The target was the large polyvalent protein associated domain-containing protein from Micrococcales, possibly a single domain of it.

Target sequence: MEPFEFTVDGEIFRVSERIQHDGRMSYDFAWLNGPADGSYGYTLGCSPLGARMTREELVESGRGFASSFYEPGGIGEEDFPEHVAKRAR

Starting binder sequence: SKIEQKFQYSPDLDILLEFDEDGTLESVTAKTPSGIHRKRVEFDPERNRWVIYKGPDSDEVVGRVTPRSNGTHLLRLRDPDTGEYVNIVFRLQ

The two are predicted to dock like this:
Amino acid sequence: MEPFEFTVDGEIFRVSERIQHDGRMSYDFAWLNGPADGSYGYTLGCSPLGARMTREELVESGRGFASSFYEPGGIGEEDFPEHVAKRAR
Amino acid sequence: SKIEQKFQYSPDLDILLEFDEDGTLESVTAKTPSGIHRKRVEFDPERNRWVIYKGPDSDEVVGRVTPRSNGTHLLRLRDPDTGEYVNIVFRLQ
Repeated sequence: MEPFEFTVDGEIFRVSERIQHDGRMSYDFAWLNGPADGSYGYTLGCSPLGARMTREELVESGRGFASSFYEPGGIGEEDFPEHVAKRAR
Repeated sequence: SKIEQKFQYSPDLDILLEFDEDGTLESVTAKTPSGIHRKRVEFDPERNRWVIYKGPDSDEVVGRVTPRSNGTHLLRLRDPDTGEYVNIVFRLQ
């Protein structure tokens, strides 16, 4: 599929497909209004070979990642406290 | 039996995670141009996540695996060669 942007709970992502060397699909999420001036993100790996995700499933992946980032004990509090503090305002 | 989760993340980074059938993480291995980097893992029950140490005899933290309530796992791991962290979300098969 073509790369696309989406917004979930105020968080803006751009997601694109990337085929791993062994042929498995992965999805690279760029978190455009996230920490590190939008350079932070994550990769969602698909298994088994040939598995694909729908646009709706990709949006929900972004929602879950952002939610767990901001949770107490999550990545945000631990690794990006300044970003978390900014959003809490 | 064991559950293998492989990520050929880039030409310069392959990651293998091994879980037992109960979902317990047993090993993490990173393969890079500099070699095969076997990591020690330890479960942190207070935070409900696994801690990944640089090597079998190291206490230097280089990553973690966090199980989430939605059935996914979040891997955060430092590439042994570059020092950059990768973040990978996956579901056990």

Nothing was measured in a laboratory: every structure and every outcome here is a computed prediction.

## Trial 1: Q8N

Gln8, in the binder's first strand, hydrogen-bonded through its backbone to target Gln20, lay against His21 and bonded to the backbone of Asp22. When Q8N was put into the binder, predicted affinity for the target held.

The shorter amide kept the Gln20 and His21 contacts but only rested against Asp22, and binder Asn87 lost its hydrogen bond to target Tyr40. Neither lost bond seemed essential. The starting design remained the running best.

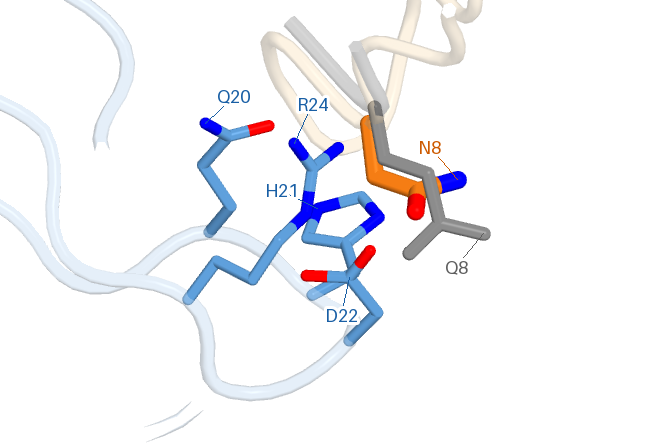
Q8N is shown with the old side chain in gray, the new one in orange, and target Gln20, His21, Asp22 and Arg24 in blue. Each close-up shows one of several predicted models, with close polar atoms joined by dashes; the text goes by what most predictions agree on, which may be fewer bonds.

## Trial 2: V89Q

Val89, in the binder's eighth strand, paired backbone to backbone with target Thr43 and Gly45, and its side chain met Tyr42 and Leu44. With V89Q, the binder was predicted to grip the target about as well as before.

Glutamine preserved these contacts, although the bond from binder Asn87 to target Tyr40 again disappeared. Strand pairing uses main-chain atoms, which may explain the tolerance for a polar residue. The replacement was not kept.

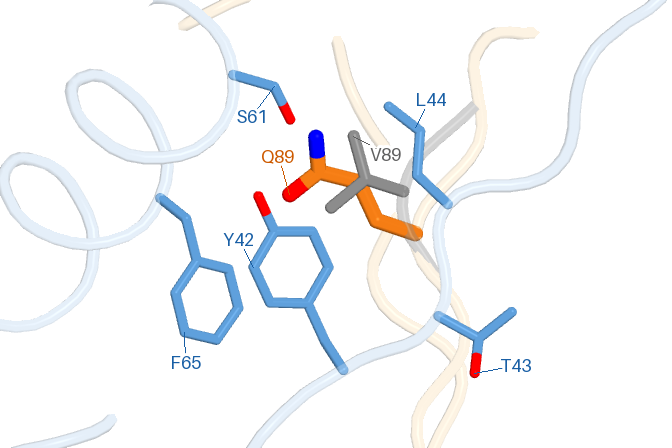
V89Q is shown with target Tyr42, Thr43, Leu44, Ser61 and Phe65.

## Trial 3: Q5H

Gln5, in the binder's first strand, only grazed target Ser47. According to the structural model, Q5H left binding unaffected.

Histidine found no lasting partner, while binder Phe7 settled against target Gly45. The touch on Ser47 had probably contributed little, and the running best stood.

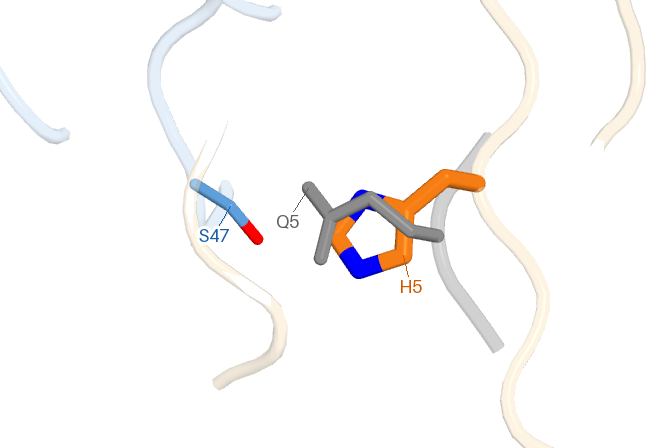
Q5H is shown beside target Ser47.

## Trial 4: F7A and R49S

Binder Phe7, in the first strand, brushed target Gln20 and Gly45, and binder Arg49, in the fifth, formed a salt bridge with Glu78 on a target helix. When F7A and R49S were introduced together, predicted affinity fell sharply.

The variant could not be placed reliably on the target, so no new contacts could be read. Loss of the aromatic ring, the charge pair or both could have been responsible. Neither replacement was carried forward.

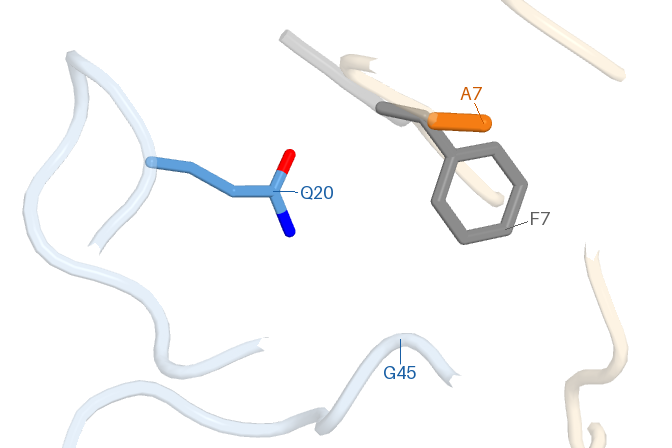
F7A is shown near target Gln20 and Gly45, with the variant laid onto the earlier design's pose.

## Trial 5: F90Y

Phe90, in the binder's eighth strand, made marginal contact with target Gly45. With F90Y, the modelled grip stayed about the same.

Tyrosine had no persistent contact with the target, so its added hydroxyl apparently found nothing useful to bond to there. Phe90 was retained.

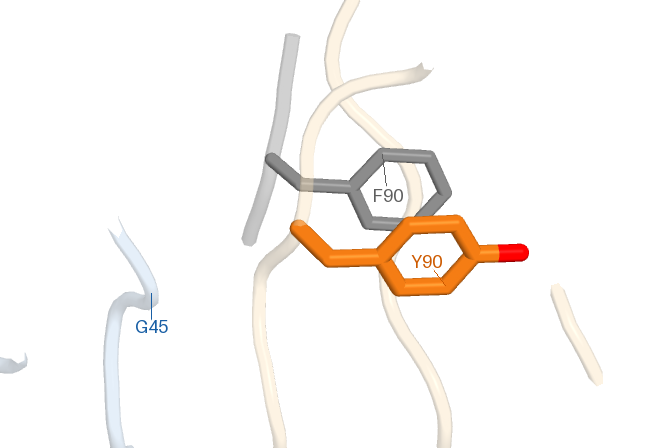
F90Y is shown beside target Gly45.

## Trial 6: Y9E and Q93K

Binder Tyr9 bonded through its backbone to target Arg18 and leaned on Thr43, while Gln93, the binder's last residue, hydrogen-bonded to target Ser47. In the model, Y9E and Q93K together left binding essentially unchanged.

Glu9 kept the backbone bond and added a salt bridge to Arg18 and a hydrogen bond to Thr43, whereas Lys93 came away from the target. Gains and losses may have cancelled, or the new polar contacts may only have repaid the cost of shedding water. The pair was set aside.

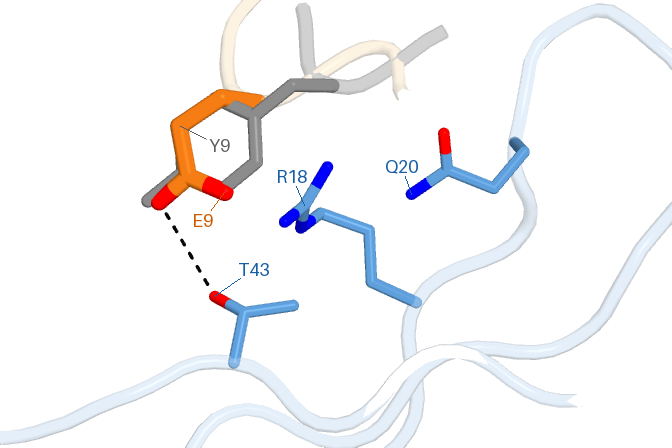
Y9E is shown with target Arg18, Gln20 and Thr43.

## Trial 7: F7L

Binder Phe7, with its light touch on target Gln20 and Gly45, was now replaced alone. When F7L was put into the binder, predicted affinity fell.

No dependable bound arrangement emerged. Leucine is also hydrophobic, so the result suggested that side-chain shape mattered here more than the ring's sparse contacts implied. The starting design remained the running best.

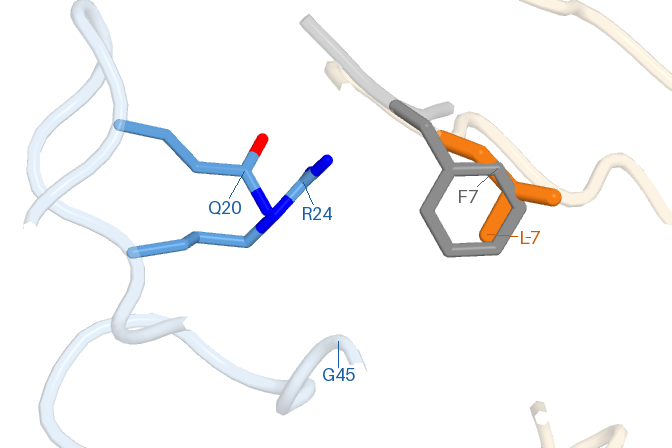
F7L is shown with target Gln20, Arg24 and Gly45.

## Trial 8: Q5L

Binder Gln5, just within reach of target Ser47, was exchanged for a nonpolar residue of similar size. With Q5L, the binder was expected to hold the target about as firmly as before.

Like histidine, leucine formed no stable contact, so its hydrophobic surface apparently went unused by the target. It was not adopted.

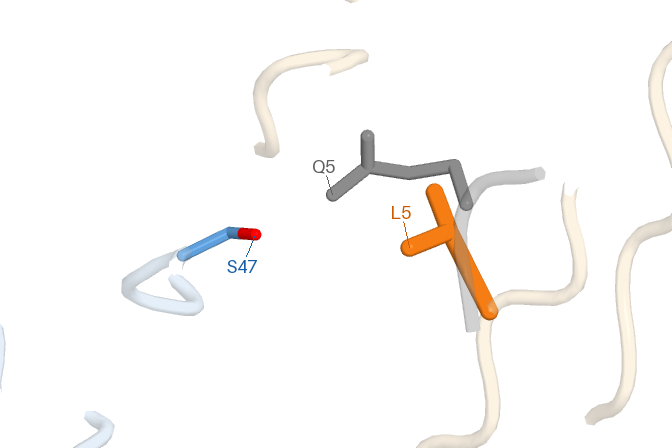
Q5L is shown beside target Ser47.

## Trial 9: Q93H

Binder Gln93 offered a hydrogen bond to Ser47 in a target loop. According to the structural model, Q93H made no appreciable difference to binding.

Histidine did not engage the target steadily. A bond at the end of a chain, where motion and water compete with it, was plausibly worth little. Gln93 stayed.

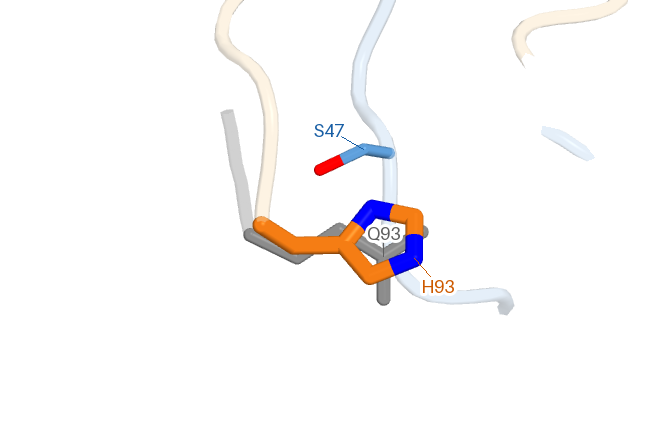
Q93H is shown beside target Ser47.

## Trial 10: Q93M

This replacement removed the amide of binder Gln93, the hydrogen-bonding partner of target Ser47. When Q93M was introduced, computed affinity held.

Methionine merely skimmed Ser47, further evidence that the terminal bond was dispensable. The running best was unchanged.

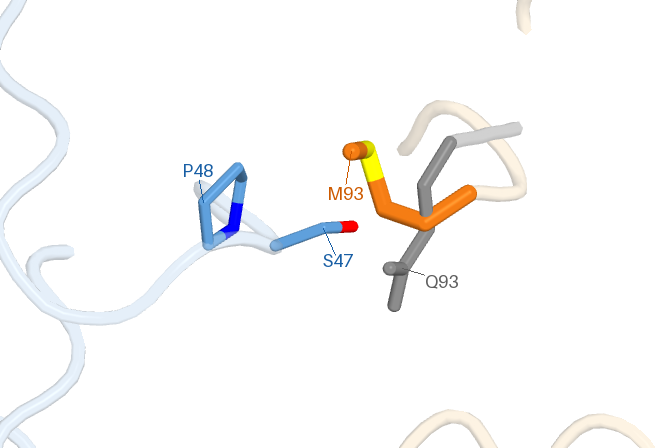
Q93M is shown with target Ser47 and Pro48.

## Trial 11: Q5F and K6P

In the binder's first strand, Gln5 grazed target Ser47 and Lys6 bonded through its backbone to target Arg24. With Q5F and K6P, the binder was predicted to grip the target better.

Pro6 kept the backbone bond, and Phe5 lightly touched Arg24. The clearer change was next door, where binder Phe7 now packed against target Gln20, Ser26 and Thr43. Proline restricts the backbone while leaving its carbonyl free to accept a hydrogen bond, so it may have held the strand in a favorable shape. It also removed a positive charge near Arg24. Neither replacement was tested alone, however, so the credit belonged to the pair, and both entered the running best.

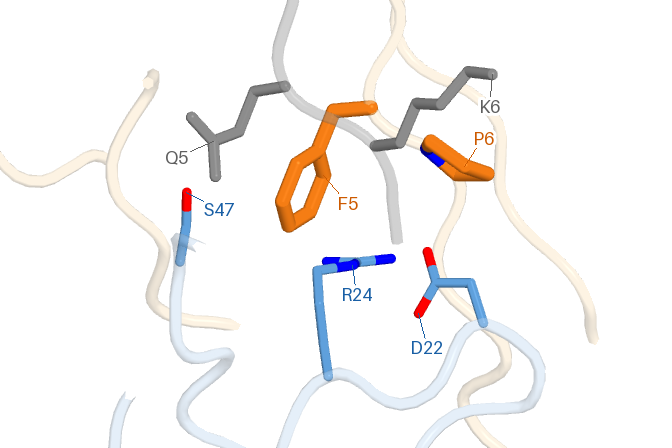
Q5F and K6P are shown with target Asp22, Arg24 and Ser47.

## Trial 12: F7I

In the new running best, binder Phe7 lay across target Gln20, Ser26, Thr43 and Gly45. According to the structural model, F7I greatly increased binding.

Ile7 made only light contact with target Gln20, Arg24, Thr43 and Gly45, while binder Phe5 came to rest on Gly45. Binder Arg64 lost its salt bridge to target Asp79, and binder Asn87 its packing against Tyr40.

These contacts did not readily explain so large a gain. Isoleucine's beta-branched side chain favors strand geometry, and its smaller size may have let Phe5 cover the backbone left exposed at the glycine. Leucine, which had fared worse, lacks that branching, but it had been tested without Phe5 and Pro6. F7I was carried forward.

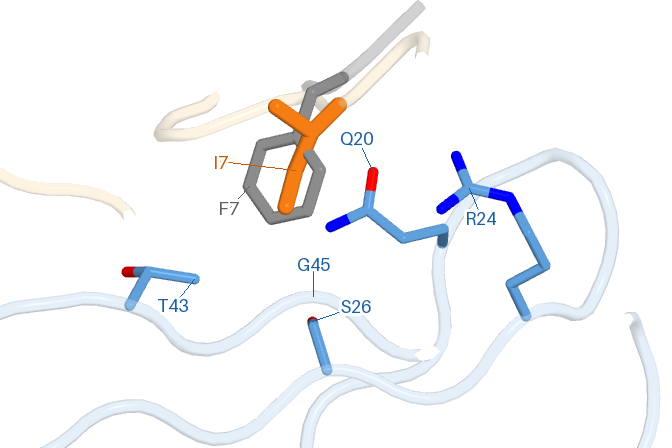
F7I is shown with target Gln20, Arg24, Ser26, Thr43 and Gly45.

## Trial 13: R76K

Arg76, in the binder's seventh strand, lay against Ile75 and formed a salt bridge with Asp79, both helical residues of the target. When R76K was put into the binder, predicted affinity fell steeply.

Lysine kept the salt bridge but lost Ile75, and binder Asn87 gave up its bond to target Tyr40 and its contact with Phe65. New packing of binder Ile7 on Gln20 and Asn87 on Tyr40 did not compensate, nor did the restored bridge from binder Arg64 to Asp79. Charge alone was evidently insufficient, and arginine's longer reach and flat guanidinium group probably helped seat this part of the interface. Arg76 was retained.

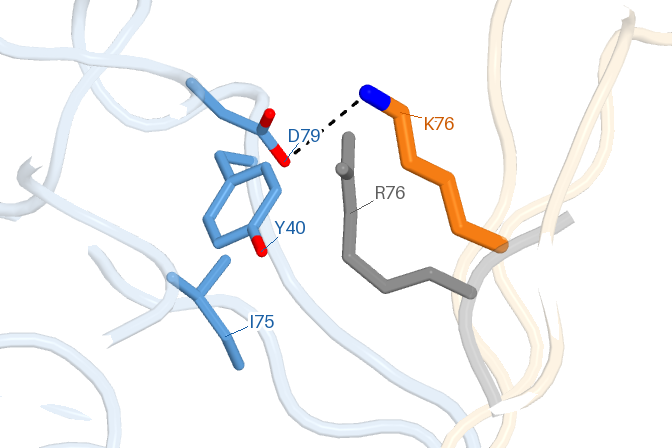
R76K is shown with target Tyr40, Ile75 and Asp79.

## Trial 14: S69P

Ser69 sat in a binder loop and had no regular contact with the target. With S69P, the modelled grip improved.

Proline made no such contact either, so the contacts offered no explanation. A stiffer loop might have steadied the adjacent binder Arg68, which in this design met target Ser68 and Glu71. S69P joined Q5F, K6P and F7I in the running best.

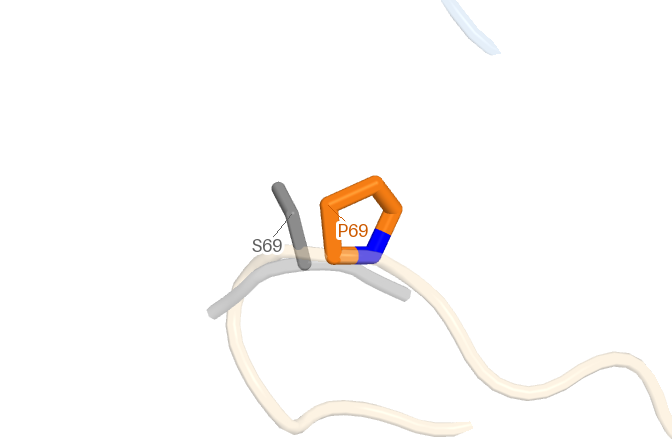
S69P is shown with no target residue close enough to be drawn.

## Trial 15: Q8N

Binder Gln8 now bonded through its backbone to target Arg18 and Gln20. In the model, Q8N left binding unaffected in this background too.

Asparagine kept those bonds and added another to Arg18, and binder Ile7 drew closer to Gln20. The position seemed to act mainly through its backbone, which either amide residue could supply. Gln8 stayed.

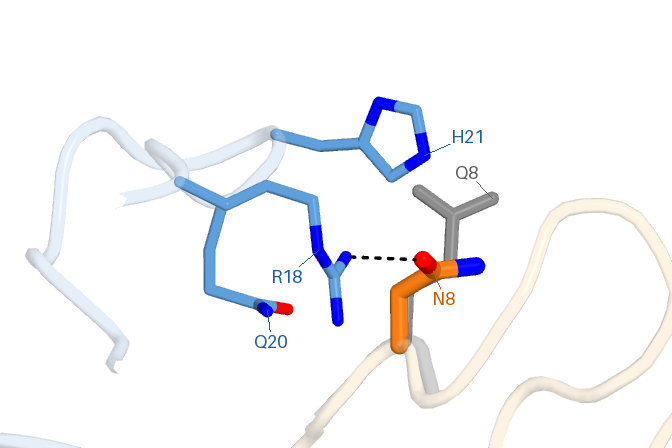
Q8N is shown with target Arg18, Gln20 and His21.

## Trial 16: V89L

Binder Val89 still rested on target Tyr42 and Leu44 and paired with the backbone of Thr43 and Gly45. When V89L was introduced, predicted affinity dropped far below that of the running best.

Leucine kept the local contacts, but others broke: binder Arg68 parted from target Glu71, Arg76 from target Ile75, and Asn87 from target Phe65. Binder Arg64 regained Asp79 and Asn87 packed against Tyr40, much as with R76K. Leucine's fork, farther from the backbone than valine's, may have nudged the binder out of position. Length alone was a less likely cause, since the flexible glutamine had been tolerated in the starting design. Val89 was retained.

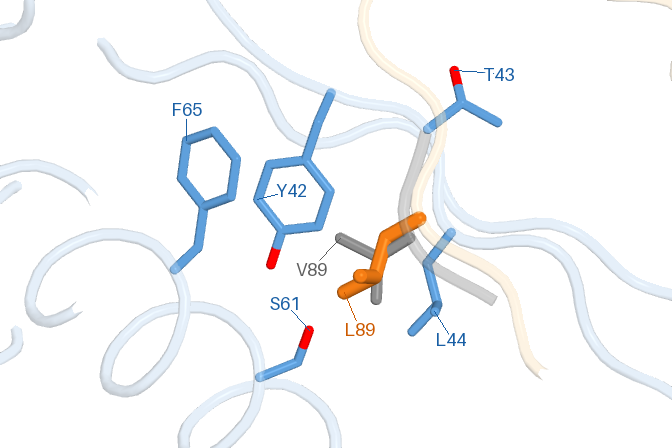
V89L is shown with target Tyr42, Thr43, Leu44, Ser61 and Phe65.

## Trial 17: K39Y

Lys39, in the binder's fourth strand, had no settled partner on the target. With K39Y, the predicted grip was about the same.

Tyrosine also stayed clear of the target, which probably explained the indifference, although binder Leu74 lost contact with target Phe65. The running best stood.

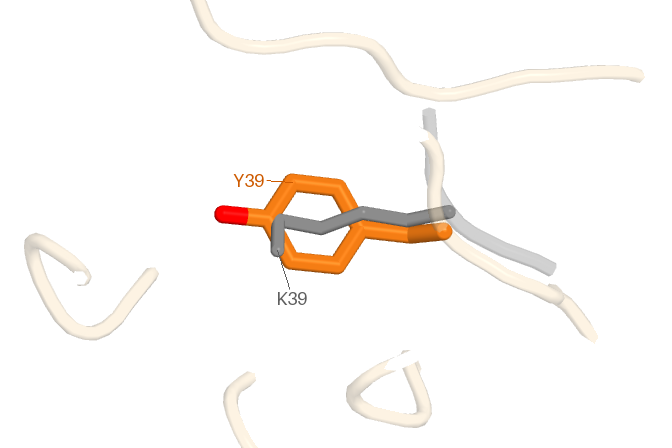
K39Y is shown with no target residue near enough to be drawn.

## Trial 18: V89S

Binder Val89, whose side chain met target Tyr42 and Leu44, was exchanged for a small polar residue. According to the structural model, V89S left binding much as it was.

Serine kept the backbone pairing with Thr43 and Gly45 and the contact with Tyr42. It lost Leu44, and binder Leu74 came away from target Ile75. Leaving this site underfilled appeared less costly than fitting leucine into it. The replacement was not kept.

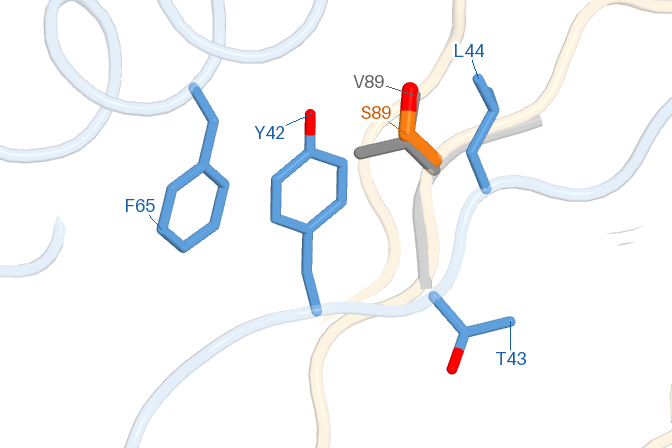
V89S is shown with target Tyr42, Thr43, Leu44 and Phe65.

## Trial 19: N87G

Asn87, in the binder's eighth strand, hydrogen-bonded to target Tyr40 and the backbone of Gly41, nestled against Tyr42 and Phe65, and paired its main chain with Thr43. When N87G was put into the binder, predicted affinity fell.

Glycine kept only the pairing with Thr43. Binder Arg68 also stopped packing against target Ser68, and added contacts from binder Arg64 and Arg76 to target Asp79 did not make up the difference. The loss probably reflected the missing side chain, and perhaps glycine's tendency to loosen a strand. Asn87 was retained.

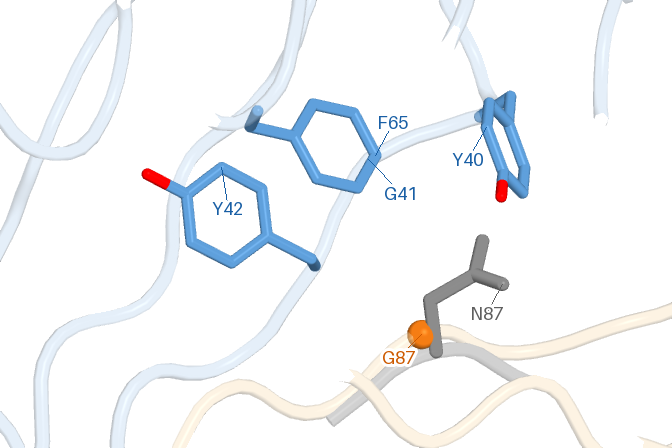
N87G is shown with target Tyr40, Gly41, Tyr42 and Phe65.

## The resulting design

The best design overall came from trial 14 and carried Q5F, K6P, F7I and S69P. It was predicted to bind far better than the starting design, and its interface was modelled with confidence.

Final binder sequence: SKIEFPIQYSPDLDILLEFDEDGTLESVTAKTPSGIHRKRVEFDPERNRWVIYKGPDSDEVVGRVTPRPNGTHLLRLRDPDTGEYVNIVFRLQ

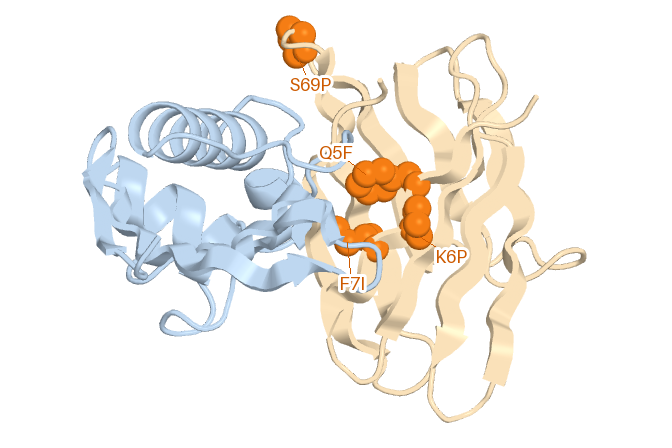
The whole final complex is shown with the target in pale blue, the binder in pale orange, and side chains that differ from the start as orange spheres.

## What the target favored

The predictions favored a binder anchored by backbone hydrogen bonds, from positions 87 and 89 to target Thr43 and Gly45, and from positions 6, 8 and 9 to target Arg24, Gln20 and Arg18. The first strand did best with an aromatic Phe5 over target Gly45, a rigid Pro6 and a beta-branched Ile7 in combination. Proline at binder position 69 helped without contacting the target.

Among the other binder side chains, the predictions favored asparagine at 87, bonding amid target Tyr40, Tyr42 and Phe65, and arginine at 76, meeting both Ile75 and Asp79. Valine suited position 89, where serine and, earlier, glutamine were tolerated. Binder Leu74 covered target Phe65 and Ile75, and binder Arg68 engaged Ser68 and Glu71, though neither was varied.

The replacements to avoid were lysine at 76, leucine at 89, glycine at 87 and, at least in the starting background, F7L or the F7A and R49S pair. Those tried at 8, 9, 39, 90 and 93 made little predicted difference. An extra salt bridge was no assurance of improvement: the predictions seemed to reward side chains whose shape let the strand pairing and the helix contacts form together.